Biochemist: A methionine sits exposed on a helix of our target, beside the edge of a beta sheet. The protein is a bacterial pyridoxal phosphate-dependent enzyme of the aminotransferase class III fold, paired with a 90-residue minibinder.

Target: MDSVHVGGIGGTFGGNPVACAAALSVLDIMEDEKLPQRAIQIGEKINTMVKGIMNSCPWISGIRGLGAMQGIVIIDKDHEPDKEHTSRIHQYALENGLIMITAGTDGNVIRTLMPLTIRDNELDQSLEILSNALRVP

Starting binder: GASDRFEIVELEVERSEDNLLIEIGVREKDGNEEENYFINVPKNSPELEADIARAIRLVLPDYIEPEEKDALVELLTPEARARVRAVLAA

The predicted pose of the binder on its target:
Amino acid sequence: MDSVHVGGIGGTFGGNPVACAAALSVLDIMEDEKLPQRAIQIGEKINTMVKGIMNSCPWISGIRGLGAMQGIVIIDKDHEPDKEHTSRIHQYALENGLIMITAGTDGNVIRTLMPLTIRDNELDQSLEILSNALRVP
Amino acid sequence: GASDRFEIVELEVERSEDNLLIEIGVREKDGNEEENYFINVPKNSPELEADIARAIRLVLPDYIEPEEKDALVELLTPEARARVRAVLAA
């Protein structure tokens, strides 16, 4: 389980034929339901929240991502990747009901996984949990 | 080199009480996807350029080869530093 998350596969589908057929159906739904626009909106909300706390959280070195999959980079006081602090943030979020993964070859990236169909009130709750988790020292 | 493949499409600096928040938008010249990187560096660091370079390297995705990361860091750091200087002088 942990090995899948550390240095794991980024964003690509596997080679399973059933997964390929499912992916084509998902693309049709995304066009009909404007899900690409929703992904951008979710990402912007995550970015706005994180930028709002970066000043008080010096361990947040940066954020990047595409749409709803944002990566938040965690460092120690010496500006080196901080796997242990990343794990504390991840564990706090999990204990409070927010599922995310850790990523990066050094295990120092929090990656968000909000589903594109998340409702606004659920997204707001998830952002509150994420904000509290990122503040864990 | 790899630096010839990219263009900076956004570069903004916001200073806060203790930090500089730097947004860098980058796009491949042959592509149409814009990637935005947000980095957070201490405002009063005596090694500000090194802090910017380090933060950029850490935020660049792992699928970028180390040599290309180096080239991107060399491309982006002077531009970010110049923008920081302009914001701090204002």

How do they meet?

Structural biologist: Every structure and binding change here is a computational prediction rather than a measurement. That methionine is target M54, and binder L21 and N40 rest against it. The binder's third strand pairs with the sheet edge, with backbone hydrogen bonds from F38 to target I63 and from N40 to target S61. Its first helix and the following loop reach target R64, H79, P81 and T105.

Biochemist: Binder L58, in that helix, leans on target P81. I claim L58I is predicted to bind better than the start. Agree or disagree?

Structural biologist: Disagree; it is predicted to bind far worse. No reliable bound arrangement emerges. Isoleucine branches next to the backbone, which may suit both the helix and the fit against the proline less well. The start remains the running best.

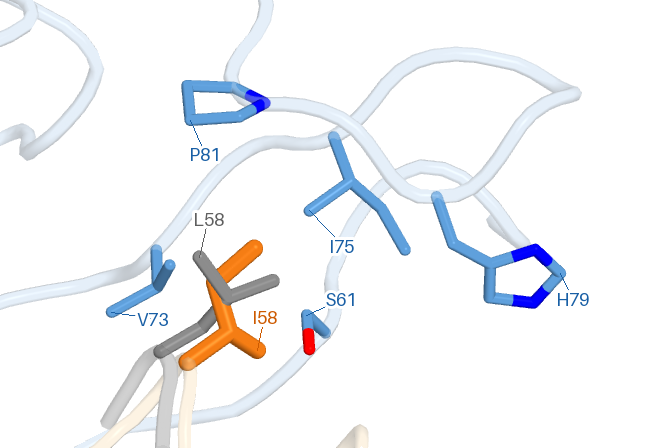
Binder L58I near target V73, I75, H79 and P81, with the old side chain gray, the new one orange and target residues blue. Throughout, dashed lines are the polar contacts of just the one model drawn; the text counts only contacts that most of the models share.

Biochemist: Binder loop residue D18 grazes target N55, and A55 in the binder's first helix grazes target S61. With D18E/A55E, does the modelled binder become less sticky?

Structural biologist: Yes, far less sticky in the prediction, with no trustworthy placement, so both are dropped. A large, charged glutamate may not fit where alanine does, but neither mutation can be blamed alone.

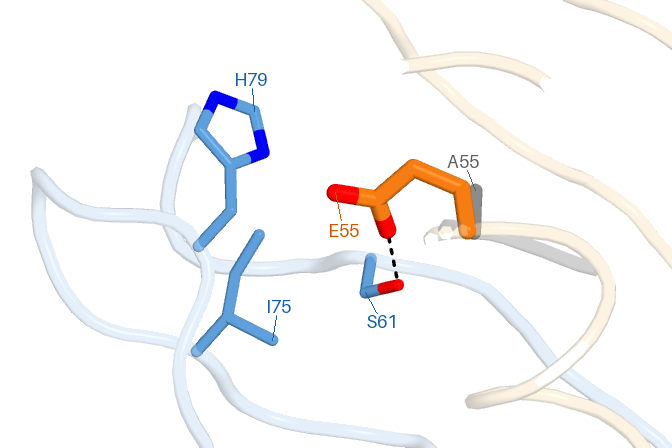
Binder A55E near target S61, I75 and H79.

Biochemist: E34Q/L58I changes a binder loop residue that brushes target L66, along with the leucine against target P81. Does it do anything to predicted binding?

Structural biologist: Yes, it weakens predicted binding greatly, and no dependable complex forms. L58I does that by itself, so the neutral glutamine evidently offers no rescue. We stay with the start.

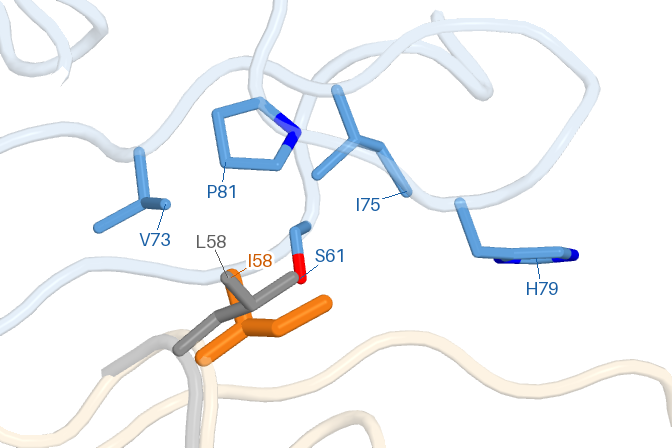
Binder L58I near target S61, V73, I75, H79 and P81.

Biochemist: Binder N19, on the second strand, lightly touches target M54 and N55. Imagine a mutant differing only by N19E. How would its computed affinity compare?

Structural biologist: Much lower computed affinity than the running best, which stays. Its placement is uncertain, and such light contacts don't explain the loss. Perhaps the site needs a hydrogen-bond donor, which asparagine's side chain has and glutamate's lacks.

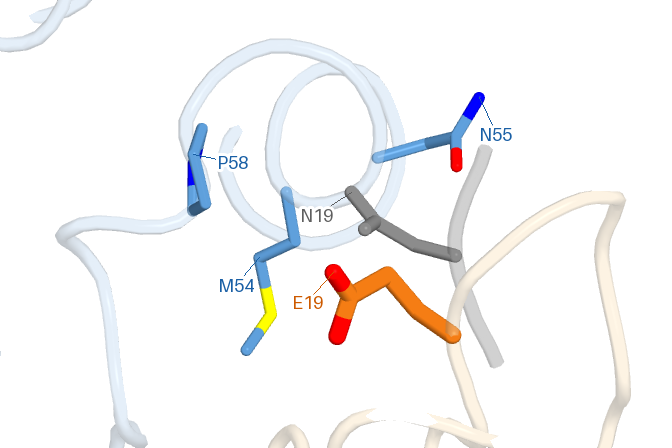
Binder N19E near target M54, N55 and P58.

Biochemist: Binder loop residue E17 skims target N55, while binder F38 lies against target N47, K51 and I63. I claim E17G/F38M is predicted to beat the running best. Agree?

Structural biologist: Agree, it is predicted to bind better and becomes the running best. G17 still skims N55. M38 keeps the backbone bond to target I63 and nestles against K51, M54 and I63, while binder E14 and E23 gain salt bridges to target K51. Flexible methionine may let that lysine settle between the glutamates, or glycine may relax the loop; their contributions aren't separated.

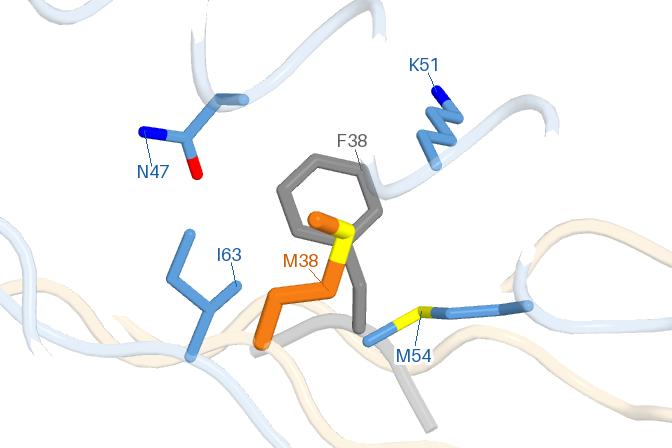
Binder F38M among target N47, K51, M54 and I63.

Biochemist: Binder L21, on the second strand, now touches target K51 and M54. Does L21I make the modelled binder less sticky?

Structural biologist: No, it is predicted to become stickier, so L21I is carried forward too. I21 keeps both partners, and binder M38 gains contact with target N47. Beta-branched residues favor strands, so isoleucine probably steadies this one while keeping the patch hydrophobic.

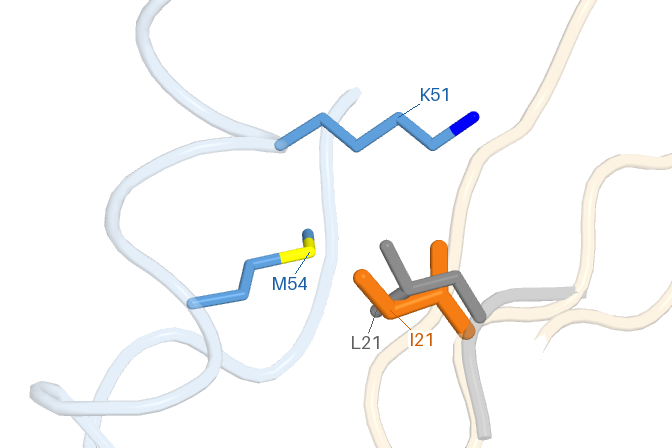
Binder L21I beside target K51 and M54.

Biochemist: I21T/I39M alters that same contact with target K51 and M54, plus a third-strand binder residue grazing target S61 and G62. Does predicted binding change at all?

Structural biologist: Yes, predicted binding weakens, and neither is kept. T21 holds K51 but loses M54. Binder M38 also loses M54, and binder N19 and N40 lose their hydrogen bonds to its backbone. New bonds from binder S16 and N19 to target N55 apparently don't compensate. Threonine is branched but probably too polar for this patch, though M39, which only brushes target M54, S61 and G62, could share the blame.

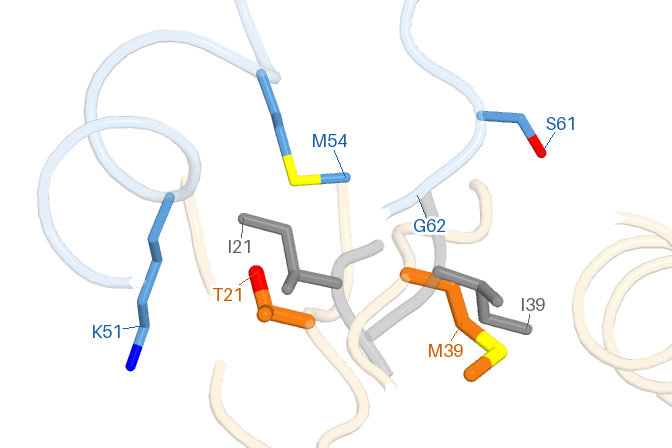
Binder I21T/I39M near target K51, M54, S61 and G62.

Biochemist: Binder Y37, on the third strand, lies along target R64. Picture the running best with only Y37H. How would its expected affinity compare?

Structural biologist: Far lower expected affinity, so tyrosine stays. H37 still lies against R64 and adds a hydrogen bond to it, and binder E35 gains a salt bridge to it as well. The contacts therefore don't explain the drop. Possibly tyrosine's larger ring covers the arginine in a way that polar bonds, competing with water, cannot replace.

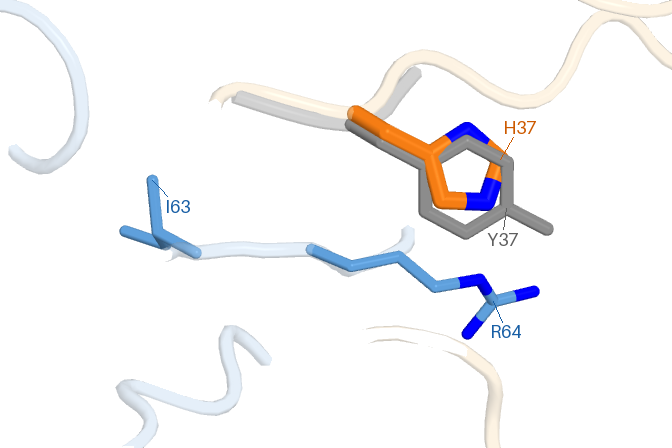
Binder Y37H beside target I63 and R64.

Biochemist: Binder E47 is in a loop with no lasting target contact. Could you say whether E47S is favorable for predicted binding?

Structural biologist: It is predicted to be neutral, and isn't kept. Serine makes no lasting contact either, so the lost charge probably matters little there.

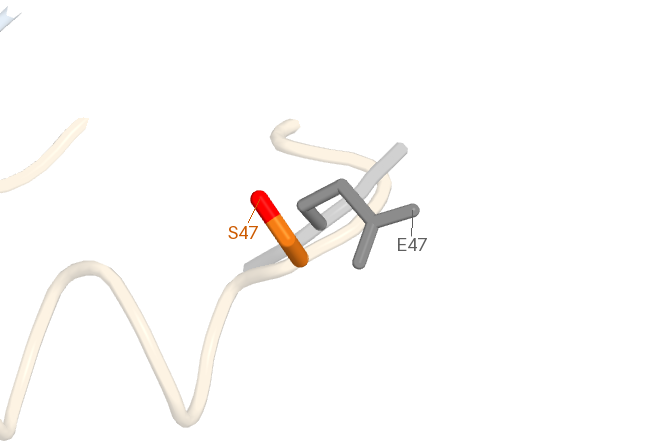
Binder E47S, with no target residue close enough to draw.

Biochemist: Binder E67, in the second helix, also lacks a steady partner on the target. How would modelled binding shift with E67D?

Structural biologist: It would probably not shift, so the running best stands. D67 has no partner either. Binder M38 slips off target N47, and binder D62 loses its close fit with target G104 and T105, suggesting that those particular contacts are dispensable.

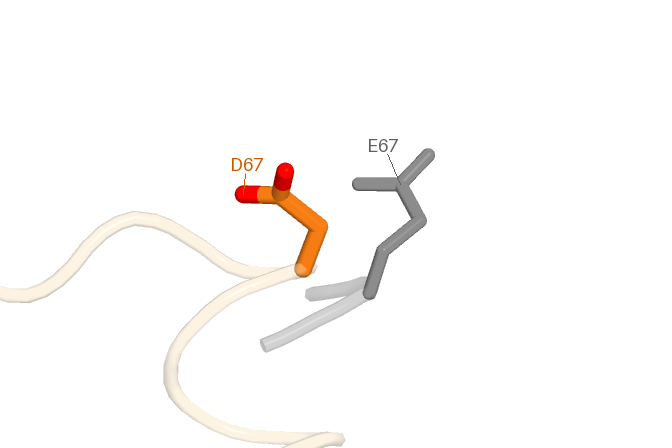
Binder E67D, with no target residue near enough to show.

Biochemist: Binder E34 brushes target L66, and A86 in the binder's second helix has no steady target contact. My claim is that E34V/A86E improves predicted binding. Agree?

Structural biologist: Disagree; it is predicted to be about equal, and we keep neither. Neither new residue engages the target, so that brush with L66 seems to be worth little.

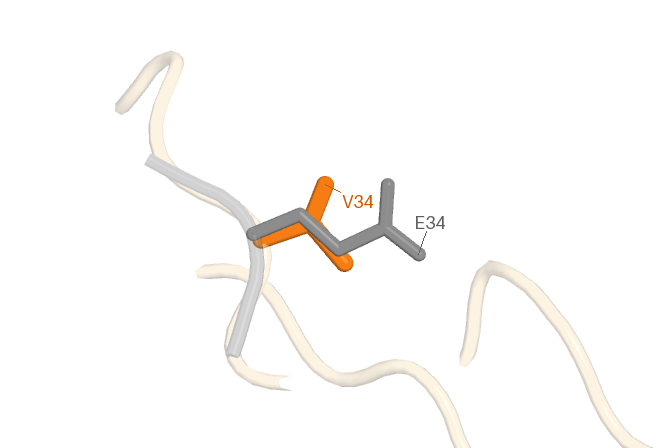
Binder E34V, with no target residue within drawing range.

Biochemist: Binder E35, on the third strand, now only just reaches target L66. With E35T, is the binder expected to be less sticky?

Structural biologist: No, equally sticky by prediction, so E35 stays. The shorter threonine has no persistent contact, which again suggests that L66 is peripheral.

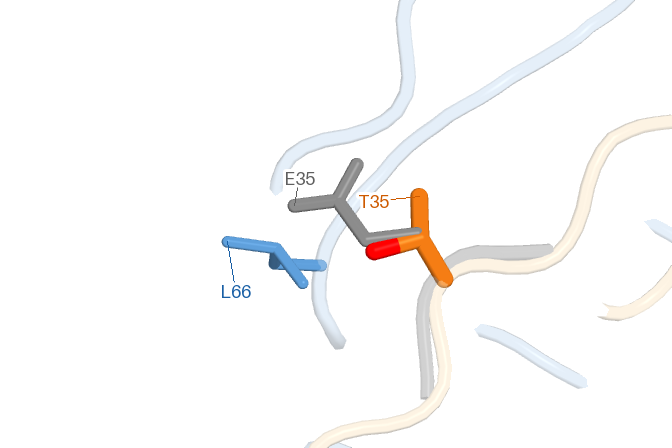
Binder E35T near target L66.

Biochemist: E35T/E47S changes both that light touch on target L66 and the binder's noncontacting loop glutamate. Does the pair do anything to computed binding?

Structural biologist: Not really, it is computed to be neutral, like each mutation alone, and isn't adopted. Neither new side chain holds the target, and both charges appear unnecessary for the interface.

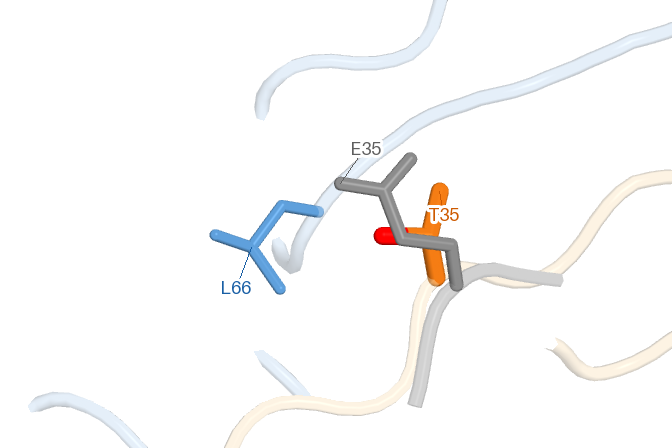
Binder E35T, from the double mutant, near target L66.

Biochemist: Binder S16, on the first strand, now grazes target N55, while binder loop residue I64 has no regular target contact. How would the modelled affinity of S16Q/I64L compare?

Structural biologist: Comparable modelled affinity, leaving the running best unchanged. Q16 reaches target K51 as well as N55, but probably too faintly to matter, and L64 gains no partner.

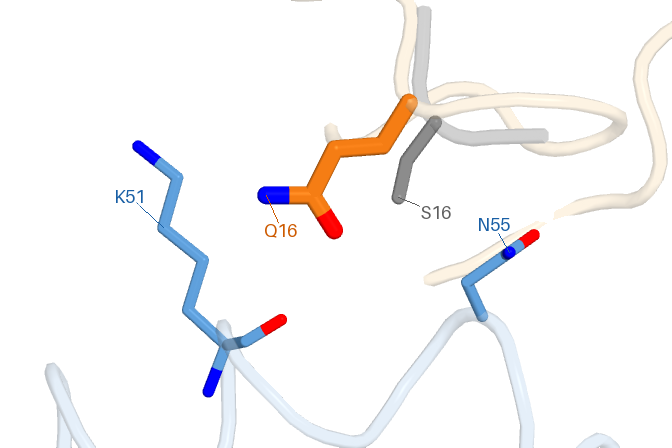
Binder S16Q near target K51 and N55.

Biochemist: Binder I21 sits against target K51 and M54, and R54 in the binder's first helix against target H79. Is I21V/R54K predicted to be favorable?

Structural biologist: Neither favorable nor harmful in the prediction, so it isn't carried forward. V21 keeps both contacts, consistent with a branched hydrophobic residue suiting that strand. Binder K54 stays on H79 and adds a salt bridge to target E80. A gain from one mutation could be masking a loss from the other.

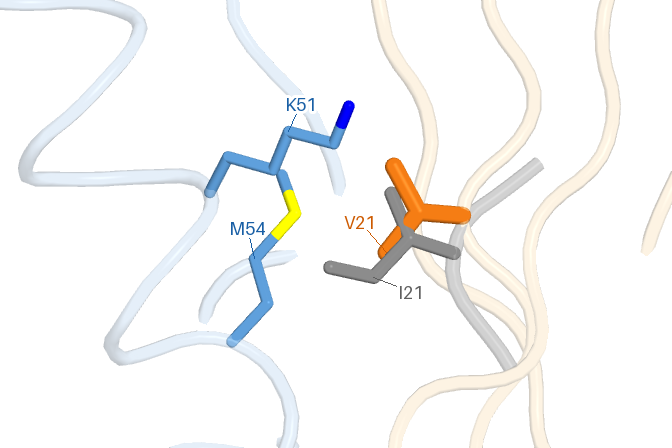
Binder I21V beside target K51 and M54.

Biochemist: Binder L72, in the second helix, makes no sustained target contact. How would predicted binding shift with L72M?

Structural biologist: It would probably not shift, and leucine stays. M72 doesn't engage the target either, and the helix presumably accepts a similarly sized hydrophobic residue.

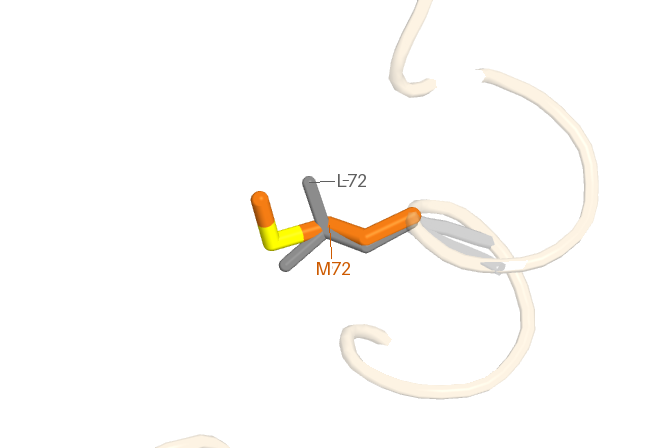
Binder L72M, with no target residue close enough to appear.

Biochemist: Which design comes out best overall?

Structural biologist: E17G/L21I/F38M, which is predicted to bind far better than the start and has a confidently modelled interface.

Its sequence is: GASDRFEIVELEVERSGDNLIIEIGVREKDGNEEENYMINVPKNSPELEADIARAIRLVLPDYIEPEEKDALVELLTPEARARVRAVLAA

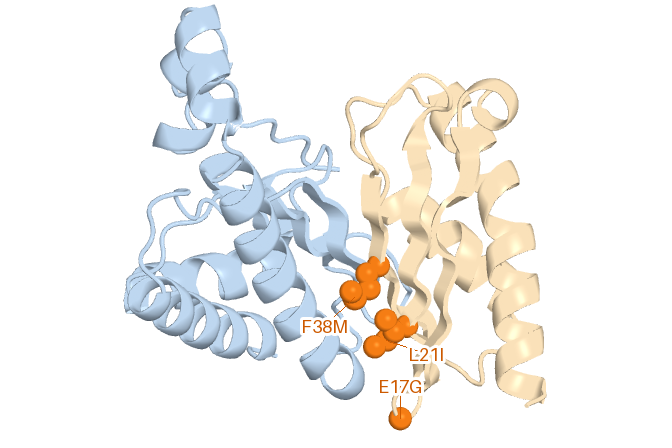
The whole final complex, with the target pale blue, the binder pale orange and the side chains that differ from the start as orange spheres.

Biochemist: So what does this target want from a binder?

Structural biologist: The predictions favor a strand paired with the target's sheet edge, through binder positions 38 and 40, and hydrophobic cover for target M54. At binder 21, that means a beta-branched, nonpolar residue: isoleucine beats leucine, and valine is tolerated alongside R54K. At 38, flexible methionine is favored, at least together with G17. Around this patch, binder N19 and N40 hydrogen-bond to the backbone of target M54, and binder E14 and E23 pair with target K51.

Across the sheet, they favor tyrosine at binder 37 against target R64, supported by binder V59 and P61, and leucine at binder 58 against target P81. They argue against histidine at 37, isoleucine at 58 and glutamate at 19, and against the pairs D18E/A55E and I21T/I39M. The mutations at peripheral binder positions such as 35, 47, 67 and 72 leave predicted binding about the same; what appears to count is side-chain shape and polarity around target K51, M54, R64 and P81.